Substitutions in a minibinder against a bacterial J domain-containing protein

The starting design was a three-helix minibinder of 88 residues, modelled against a bacterial J domain-containing protein.

Target sequence: MNSAEPTANPLLAPLLALLRQASGSYKVHELLAELRRQELIPPLPGDEQQQLFRLNFLIMNALYQLQAELHDEGWWLLISTLDIRLEPLAPRNTASALAQGEALRSYYLDWQVFWQTDREEVEALLGSFWRACERDEHRAEALTLFALPTGAGPDAIRRRWRELALQHHPDRGGDADTFIRLRWAWEHLKTAK

Starting design: MSEELKEEIRRLMREFKKELKEIARMLKRVKRNGDDDDDTKDELTALEVGLISIFVDFRVVNRQGGDDDSDDELEELFKELLDEFFNR

The binder's second helix made most of the contacts, running from the target's His29 and Leu32 past Leu52 and Asn56 to Leu104 and Tyr107. The first and third helices met the target around its Phe129, Trp130 and Asp136.

All structures were computed, and predicted interface scores, not measured affinities, decided each outcome. Every step altered the parent sequence, meaning the best binder up to that point.

Step 1. The binder received methionine in place of Glu22, which had no steady contact, and lysine in place of Ile52, which lay against the target's Leu52, Phe53 and Val122. The result was far inferior by the score. The binder shifted, with Met22 meeting target Lys27 and Lys52 reaching target Gln49, Leu126, Phe129 and Trp130. A charge among hydrophobic side chains was a plausible cause, though neither substitution was tested alone.

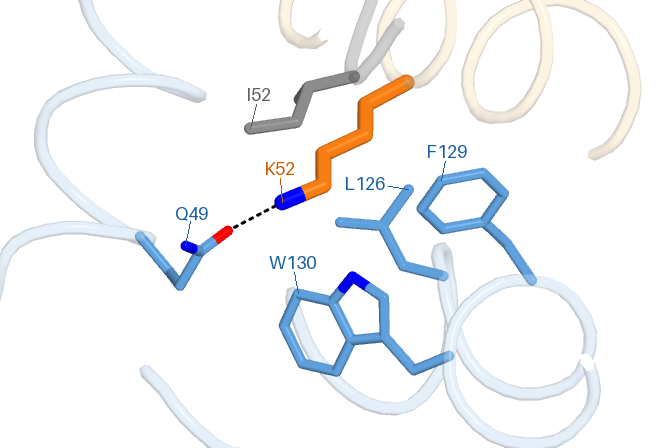
Lysine (orange) in place of Ile52 (gray, overlaid from the old binder), with target Gln49, Leu126, Phe129 and Trp130 in blue. Each close-up shows one of several predicted models, with close polar atoms joined by dashes; the discussion ignores those that don't recur across predictions.

Step 2. Glutamine went in place of Ile23, which only grazed the target's His29. The score was essentially unchanged, and the parent sequence stayed. Gln23 found no steady partner, suggesting that this position contributed little in the starting pose.

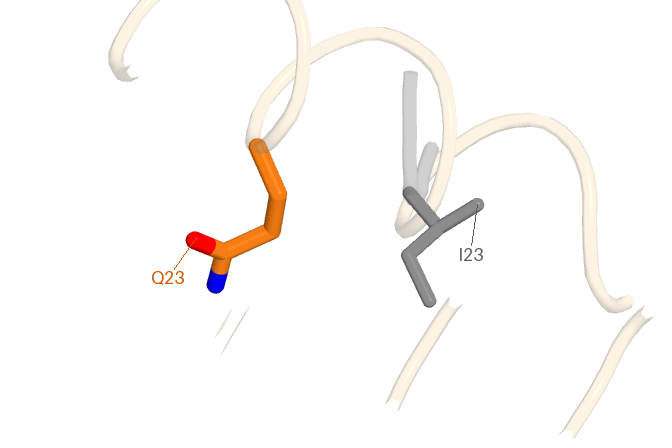
Glutamine in place of Ile23, overlaid, with no target residue near enough to draw.

Step 3. Valine was tried in place of Glu19, a neighbour of the target's Leu82. The two designs scored about level, so the substitution was not kept. Val19 retained the contact, which apparently needed no charge.

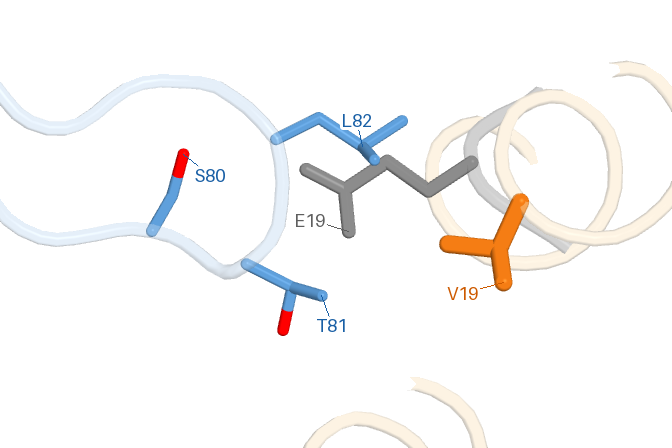
Valine in place of Glu19, beside target Ser80, Thr81 and Leu82.

Step 4. Leucine was put in place of Asn87, which brushed the target's Lys193. This made no appreciable difference to the score and was set aside. Leu87 rested against Lys193, but extra packing at this edge seemed to matter little.

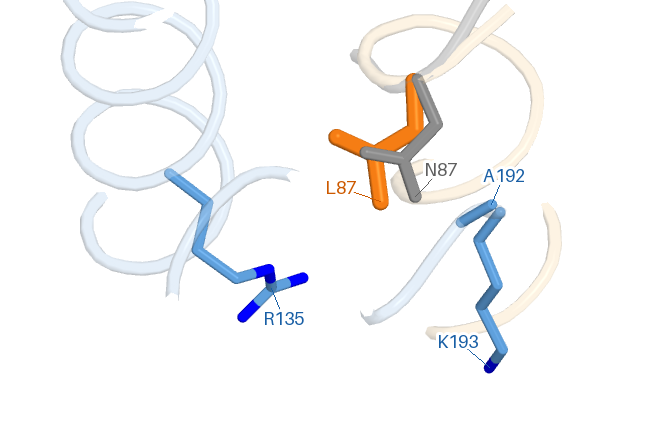
Leucine in place of Asn87, near target Arg135, Ala192 and Lys193.

Step 5. The substitution was glutamine in place of Leu27, which touched the target's Phe129 and Trp130. Superior by the score, this design became the parent sequence. Gln27 kept only the Trp130 contact, while binder Ile23 gained that ring and binder Lys28 moved its salt bridge from target Asp136 to Glu137. The first helix may have settled more favorably, but the contacts gave no clear explanation.

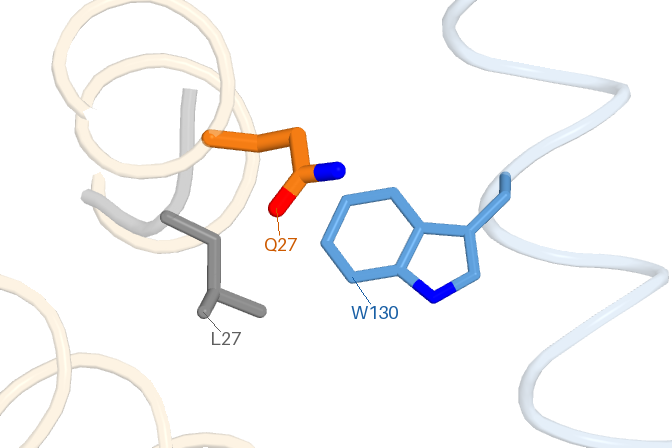
Glutamine in place of Leu27, overlaid, beside target Trp130.

Step 6. Histidine was introduced in place of Val60, which nestled against the target's Ala103, Leu104 and Tyr107. By the score, the variant was inferior. His60 retained Leu104 and Tyr107 but lost Ala103. A larger, polar ring probably suited this hydrophobic patch less well than compact valine.

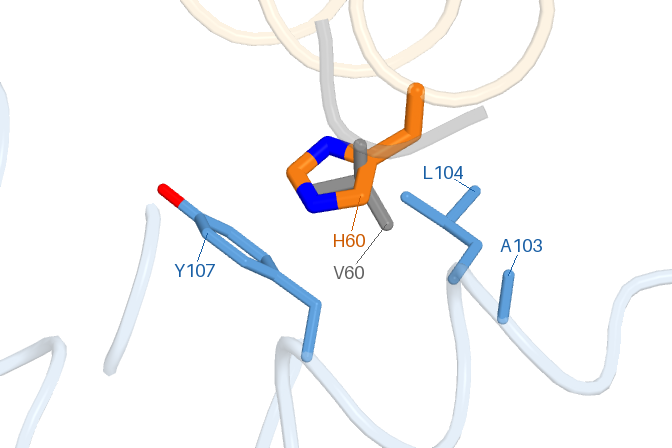
Histidine in place of Val60, with target Ala103, Leu104 and Tyr107.

Step 7. Proline in place of Gly50 was paired with tyrosine in place of Phe86. The glycine had scarcely reached the target's His29, whereas the phenylalanine covered its Phe129, Ala132, Cys133 and Asp136. The pair proved far inferior by the score. Pro50 met target Val28 and His29, and Tyr86 kept only Asp136. Proline may have strained the second helix, or the added hydroxyl may have displaced the ring.

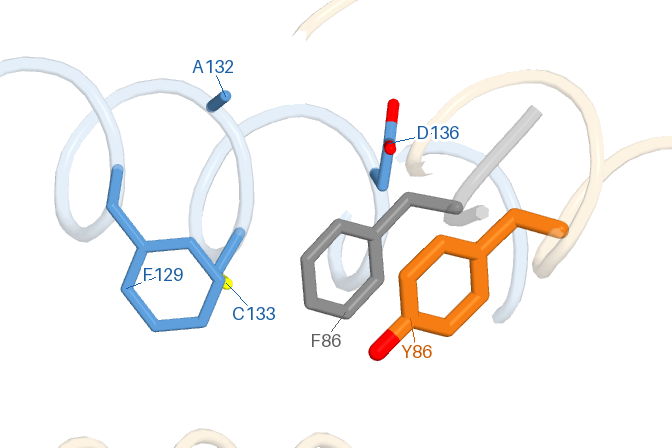
Tyrosine in place of Phe86, with target Phe129, Ala132, Cys133 and Asp136.

Step 8. Phenylalanine stood in place of Gln64, which touched the target's Ala103. The score hardly moved, and glutamine was retained. Phe64 reached the same alanine and no other residue, so its ring apparently found little more to cover.

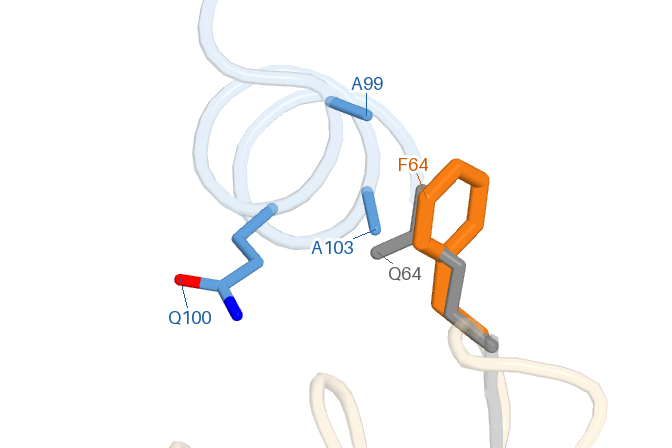
Phenylalanine in place of Gln64, near target Ala99, Gln100 and Ala103.

Step 9. Lysine went in place of both Phe16 and Glu19. In this parent sequence, Phe16 leaned on the target's Leu82, while Glu19 touched its His29 and formed a salt bridge with its Lys27. The score judged the variant far inferior. Neither lysine held a steady contact, and the pose shifted. Lost hydrophobic packing and a positive charge facing target Lys27 could both have contributed.

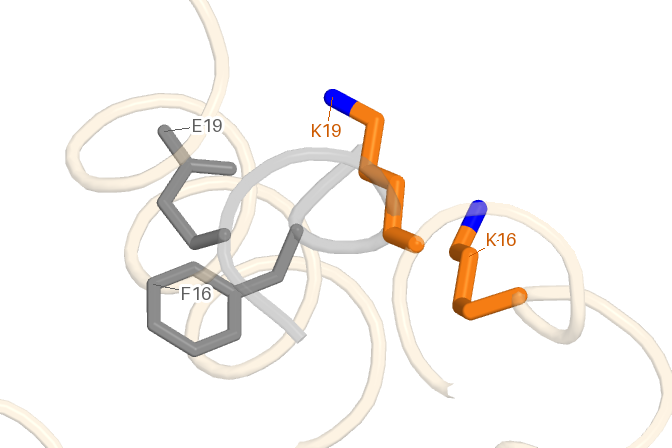
Lysines in place of Phe16 and Glu19, overlaid, with no target residue near enough to draw.

Step 10. The binder took glutamine in place of Leu12, which contacted the target's Thr81 and Leu82, and leucine in place of Glu48, which contacted its Leu126. This combination was superior by the score, and both substitutions were carried forward. Gln12 still touched target Leu82, Leu48 fitted against target Leu52 and Trp130, and binder Ser53 regained a hydrogen bond to target Thr81 lost in step 5. Removing a charge from hydrophobic surroundings was a reasonable explanation, but the credit belonged to the pair.

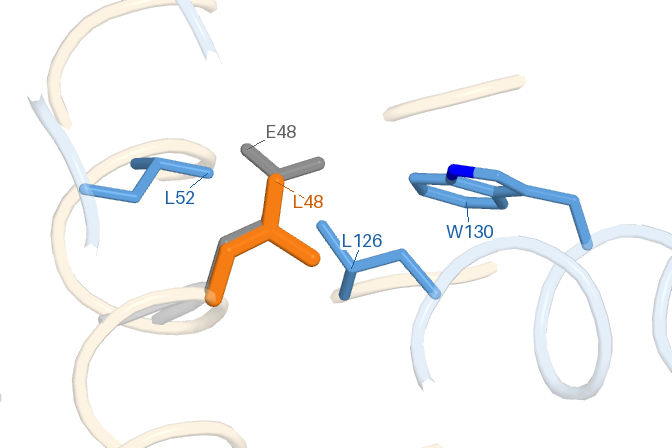
Leucine in place of Glu48, with target Leu52, Leu126 and Trp130.

Step 11. Glutamate in place of Asp42 accompanied isoleucine in place of Val49. The aspartate had rested on the target's Arg36, and the valine among its Leu32, Leu52, Leu55 and Asn56. Despite their conservative chemistry, the substitutions were together far inferior by the score. Glu42 lost its contact, while Ile49 kept the same neighbours. Each added one carbon, perhaps too much for a close fit at either site.

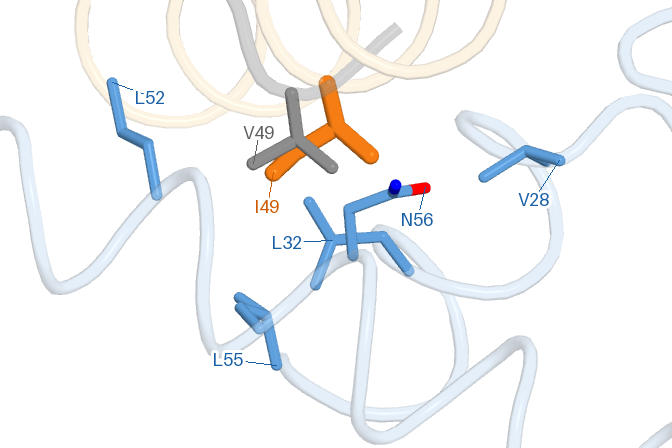
Isoleucine in place of Val49, among target Val28, Leu32, Leu52, Leu55 and Asn56.

Step 12. Glycine was placed in the binder in place of Leu51, which lay on the target's Phe129, and asparagine in place of Ser53, which hydrogen-bonded to its Asn56 and Thr81. A far inferior score followed. Gly51 hardly reached Phe129, while Asn53 kept the serine's bonds and added one to target Tyr108. That gain may have been outweighed by crowding, lost packing or glycine's tendency to loosen a helix.

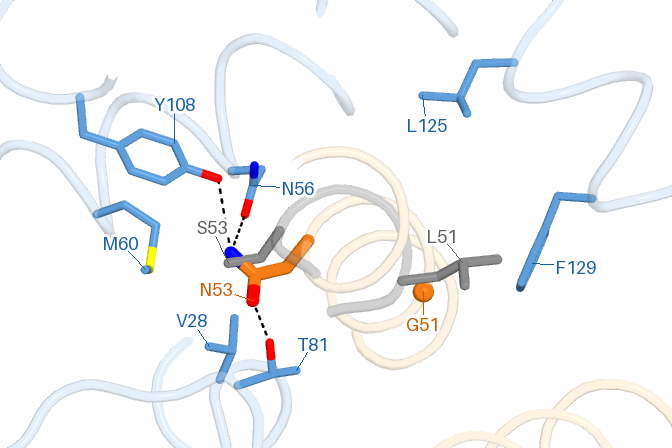
Glycine in place of Leu51 and asparagine in place of Ser53, with target residues including Asn56, Thr81, Tyr108 and Phe129.

Step 13. Alanine in place of Ile54 was combined with asparagine in place of Phe86. The isoleucine had touched the target's Thr81, and the phenylalanine its Phe129, Ala132, Cys133 and Asp136. The design came out far inferior by the score. Ala54 only skimmed Thr81, and Asn86 only skimmed Asp136. Shrinking both side chains probably removed too much hydrophobic contact.

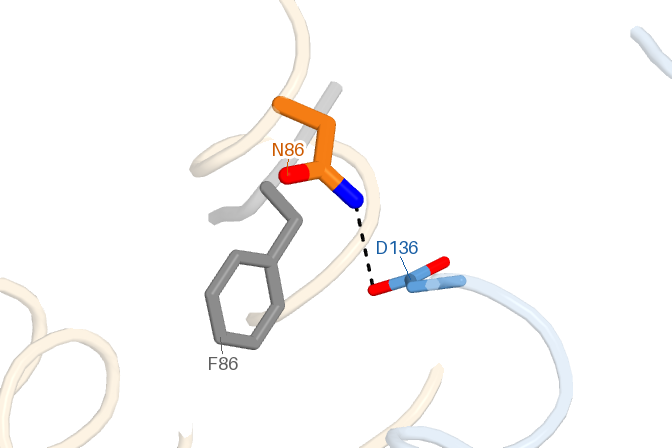
Asparagine in place of Phe86, overlaid, near target Asp136.

Step 14. Tryptophan was tried in place of Arg63, which formed a salt bridge with the target's Glu121. By the score, this was far inferior to the parent sequence. Trp63 had no steady contact, and the binder moved. The charge pair had likely helped to position this end of the helix.

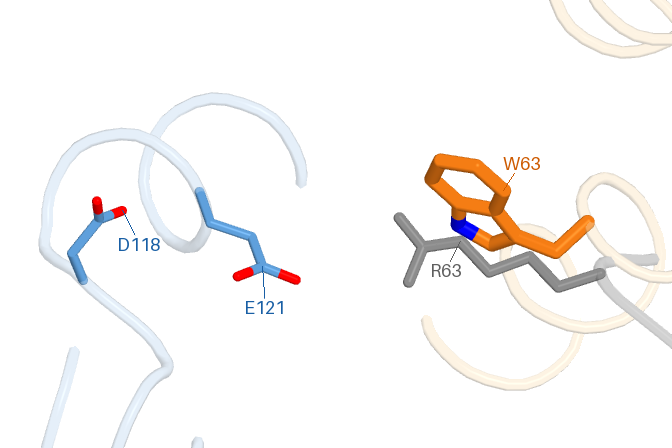
Tryptophan in place of Arg63, near target Asp118 and Glu121.

Step 15. Methionine went in place of Gln27, which touched the target's Trp130, together with asparagine in place of Phe86, the ring spanning target Phe129 to Asp136. The variant was inferior by the score. Met27 reached both Phe129 and Trp130, while Asn86 met only Asp136, through packing and a hydrogen bond. These new contacts apparently did not make up for the missing ring.

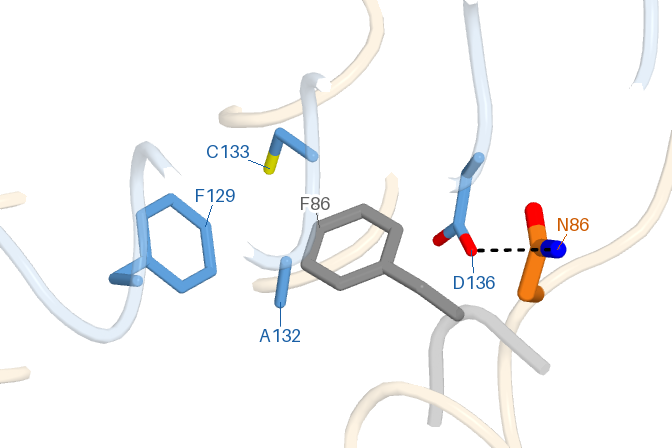
Asparagine in place of Phe86, with target Phe129, Ala132, Cys133 and Asp136.

Step 16. Phenylalanine was introduced in place of Glu19, which by now formed a salt bridge with the target's Lys27 and a hydrogen bond with its His29. The score placed this design far below the parent sequence. Phe19 lay against target His29 and Leu82 but could make neither polar interaction. Valine had probably been tolerated in step 3 because glutamate had not yet made those bonds.

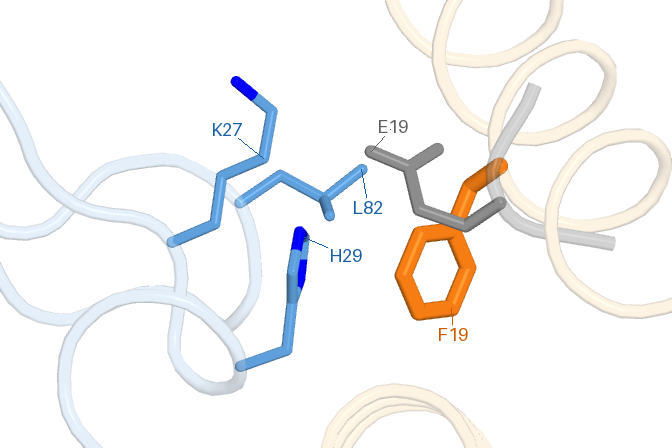
Phenylalanine in place of Glu19, with target Lys27, His29 and Leu82.

Step 17. The binder received tyrosine in place of Ile23, now seated against the target's Phe129 and Trp130. It was far inferior by the score. Tyr23 made no steady contact, and binder Gln27 lost target Trp130 too. The position had joined the interface since step 2, and the bulky ring presumably did not fit there.

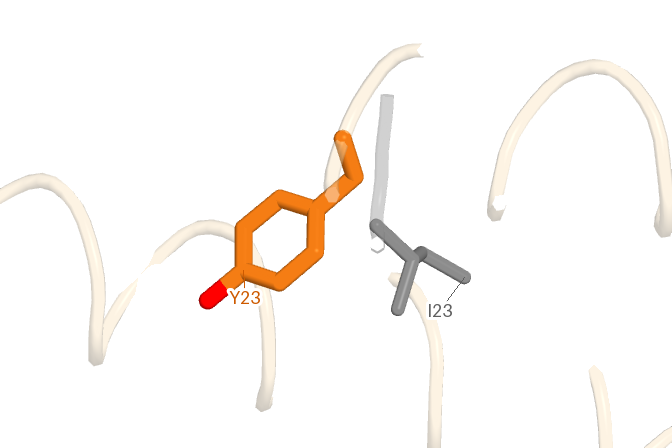
Tyrosine in place of Ile23, overlaid, with no target residue near enough to draw.

Step 18. Asparagine alone went in place of Phe86, removing the ring that touched the target's Phe129, Ala132, Cys133 and Asp136. The outcome was inferior by the score. Asn86 offered just a hydrogen bond to Asp136, evidently a poor exchange for broad packing. By comparison, Ala54 had probably deepened the loss in step 13, whereas Met27 had changed little in step 15.

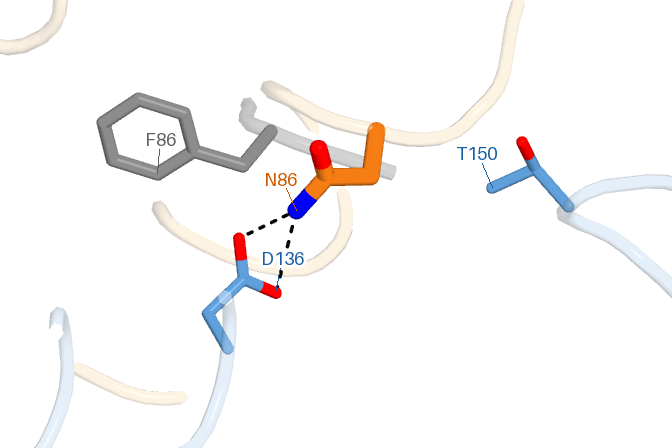
Asparagine in place of Phe86, overlaid, with target Asp136 and Thr150.

The best design came from step 10, carrying glutamine in place of both Leu12 and Leu27, and leucine in place of Glu48. It was far superior to the start by the score, with a confidently predicted interface.

Final design: MSEELKEEIRRQMREFKKELKEIARMQKRVKRNGDDDDDTKDELTALLVGLISIFVDFRVVNRQGGDDDSDDELEELFKELLDEFFNR

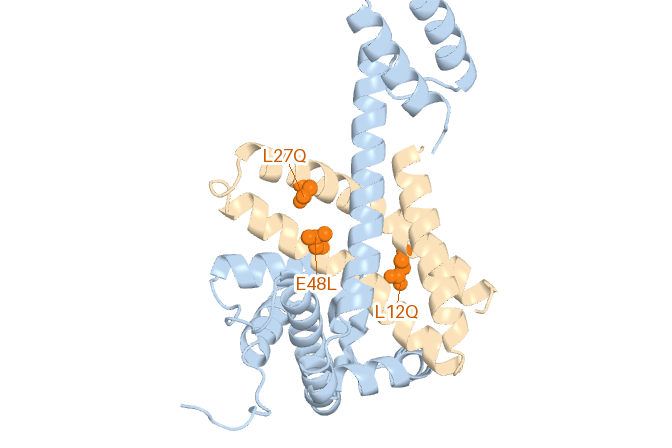
The final complex, with the target pale blue, the binder pale orange and the substituted side chains as orange spheres.

The predictions favored a closely fitted hydrophobic core. The clearest cases were the binder's Ile23 against target Phe129 and Trp130, its Val60 against target Ala103, Leu104 and Tyr107, and its Phe86 over target Phe129 to Asp136. Paired substitutions also supported, less directly, aliphatic side chains at binder positions 48, 49, 51, 52 and 54, with a small hydrogen-bonding serine at 53.

Around that core, the predictions favored an acidic binder residue 19 facing target Lys27 and His29, a basic residue 63 facing target Glu121, and glutamine over leucine at 27. Binder positions 64 and 87 gained nothing from greater hydrophobicity. The changes to avoid were bulky rings at 23 or 60, aromatics replacing those charged residues and a small polar residue at 86, and probably also a lysine in the core or a new proline or glycine in the second helix.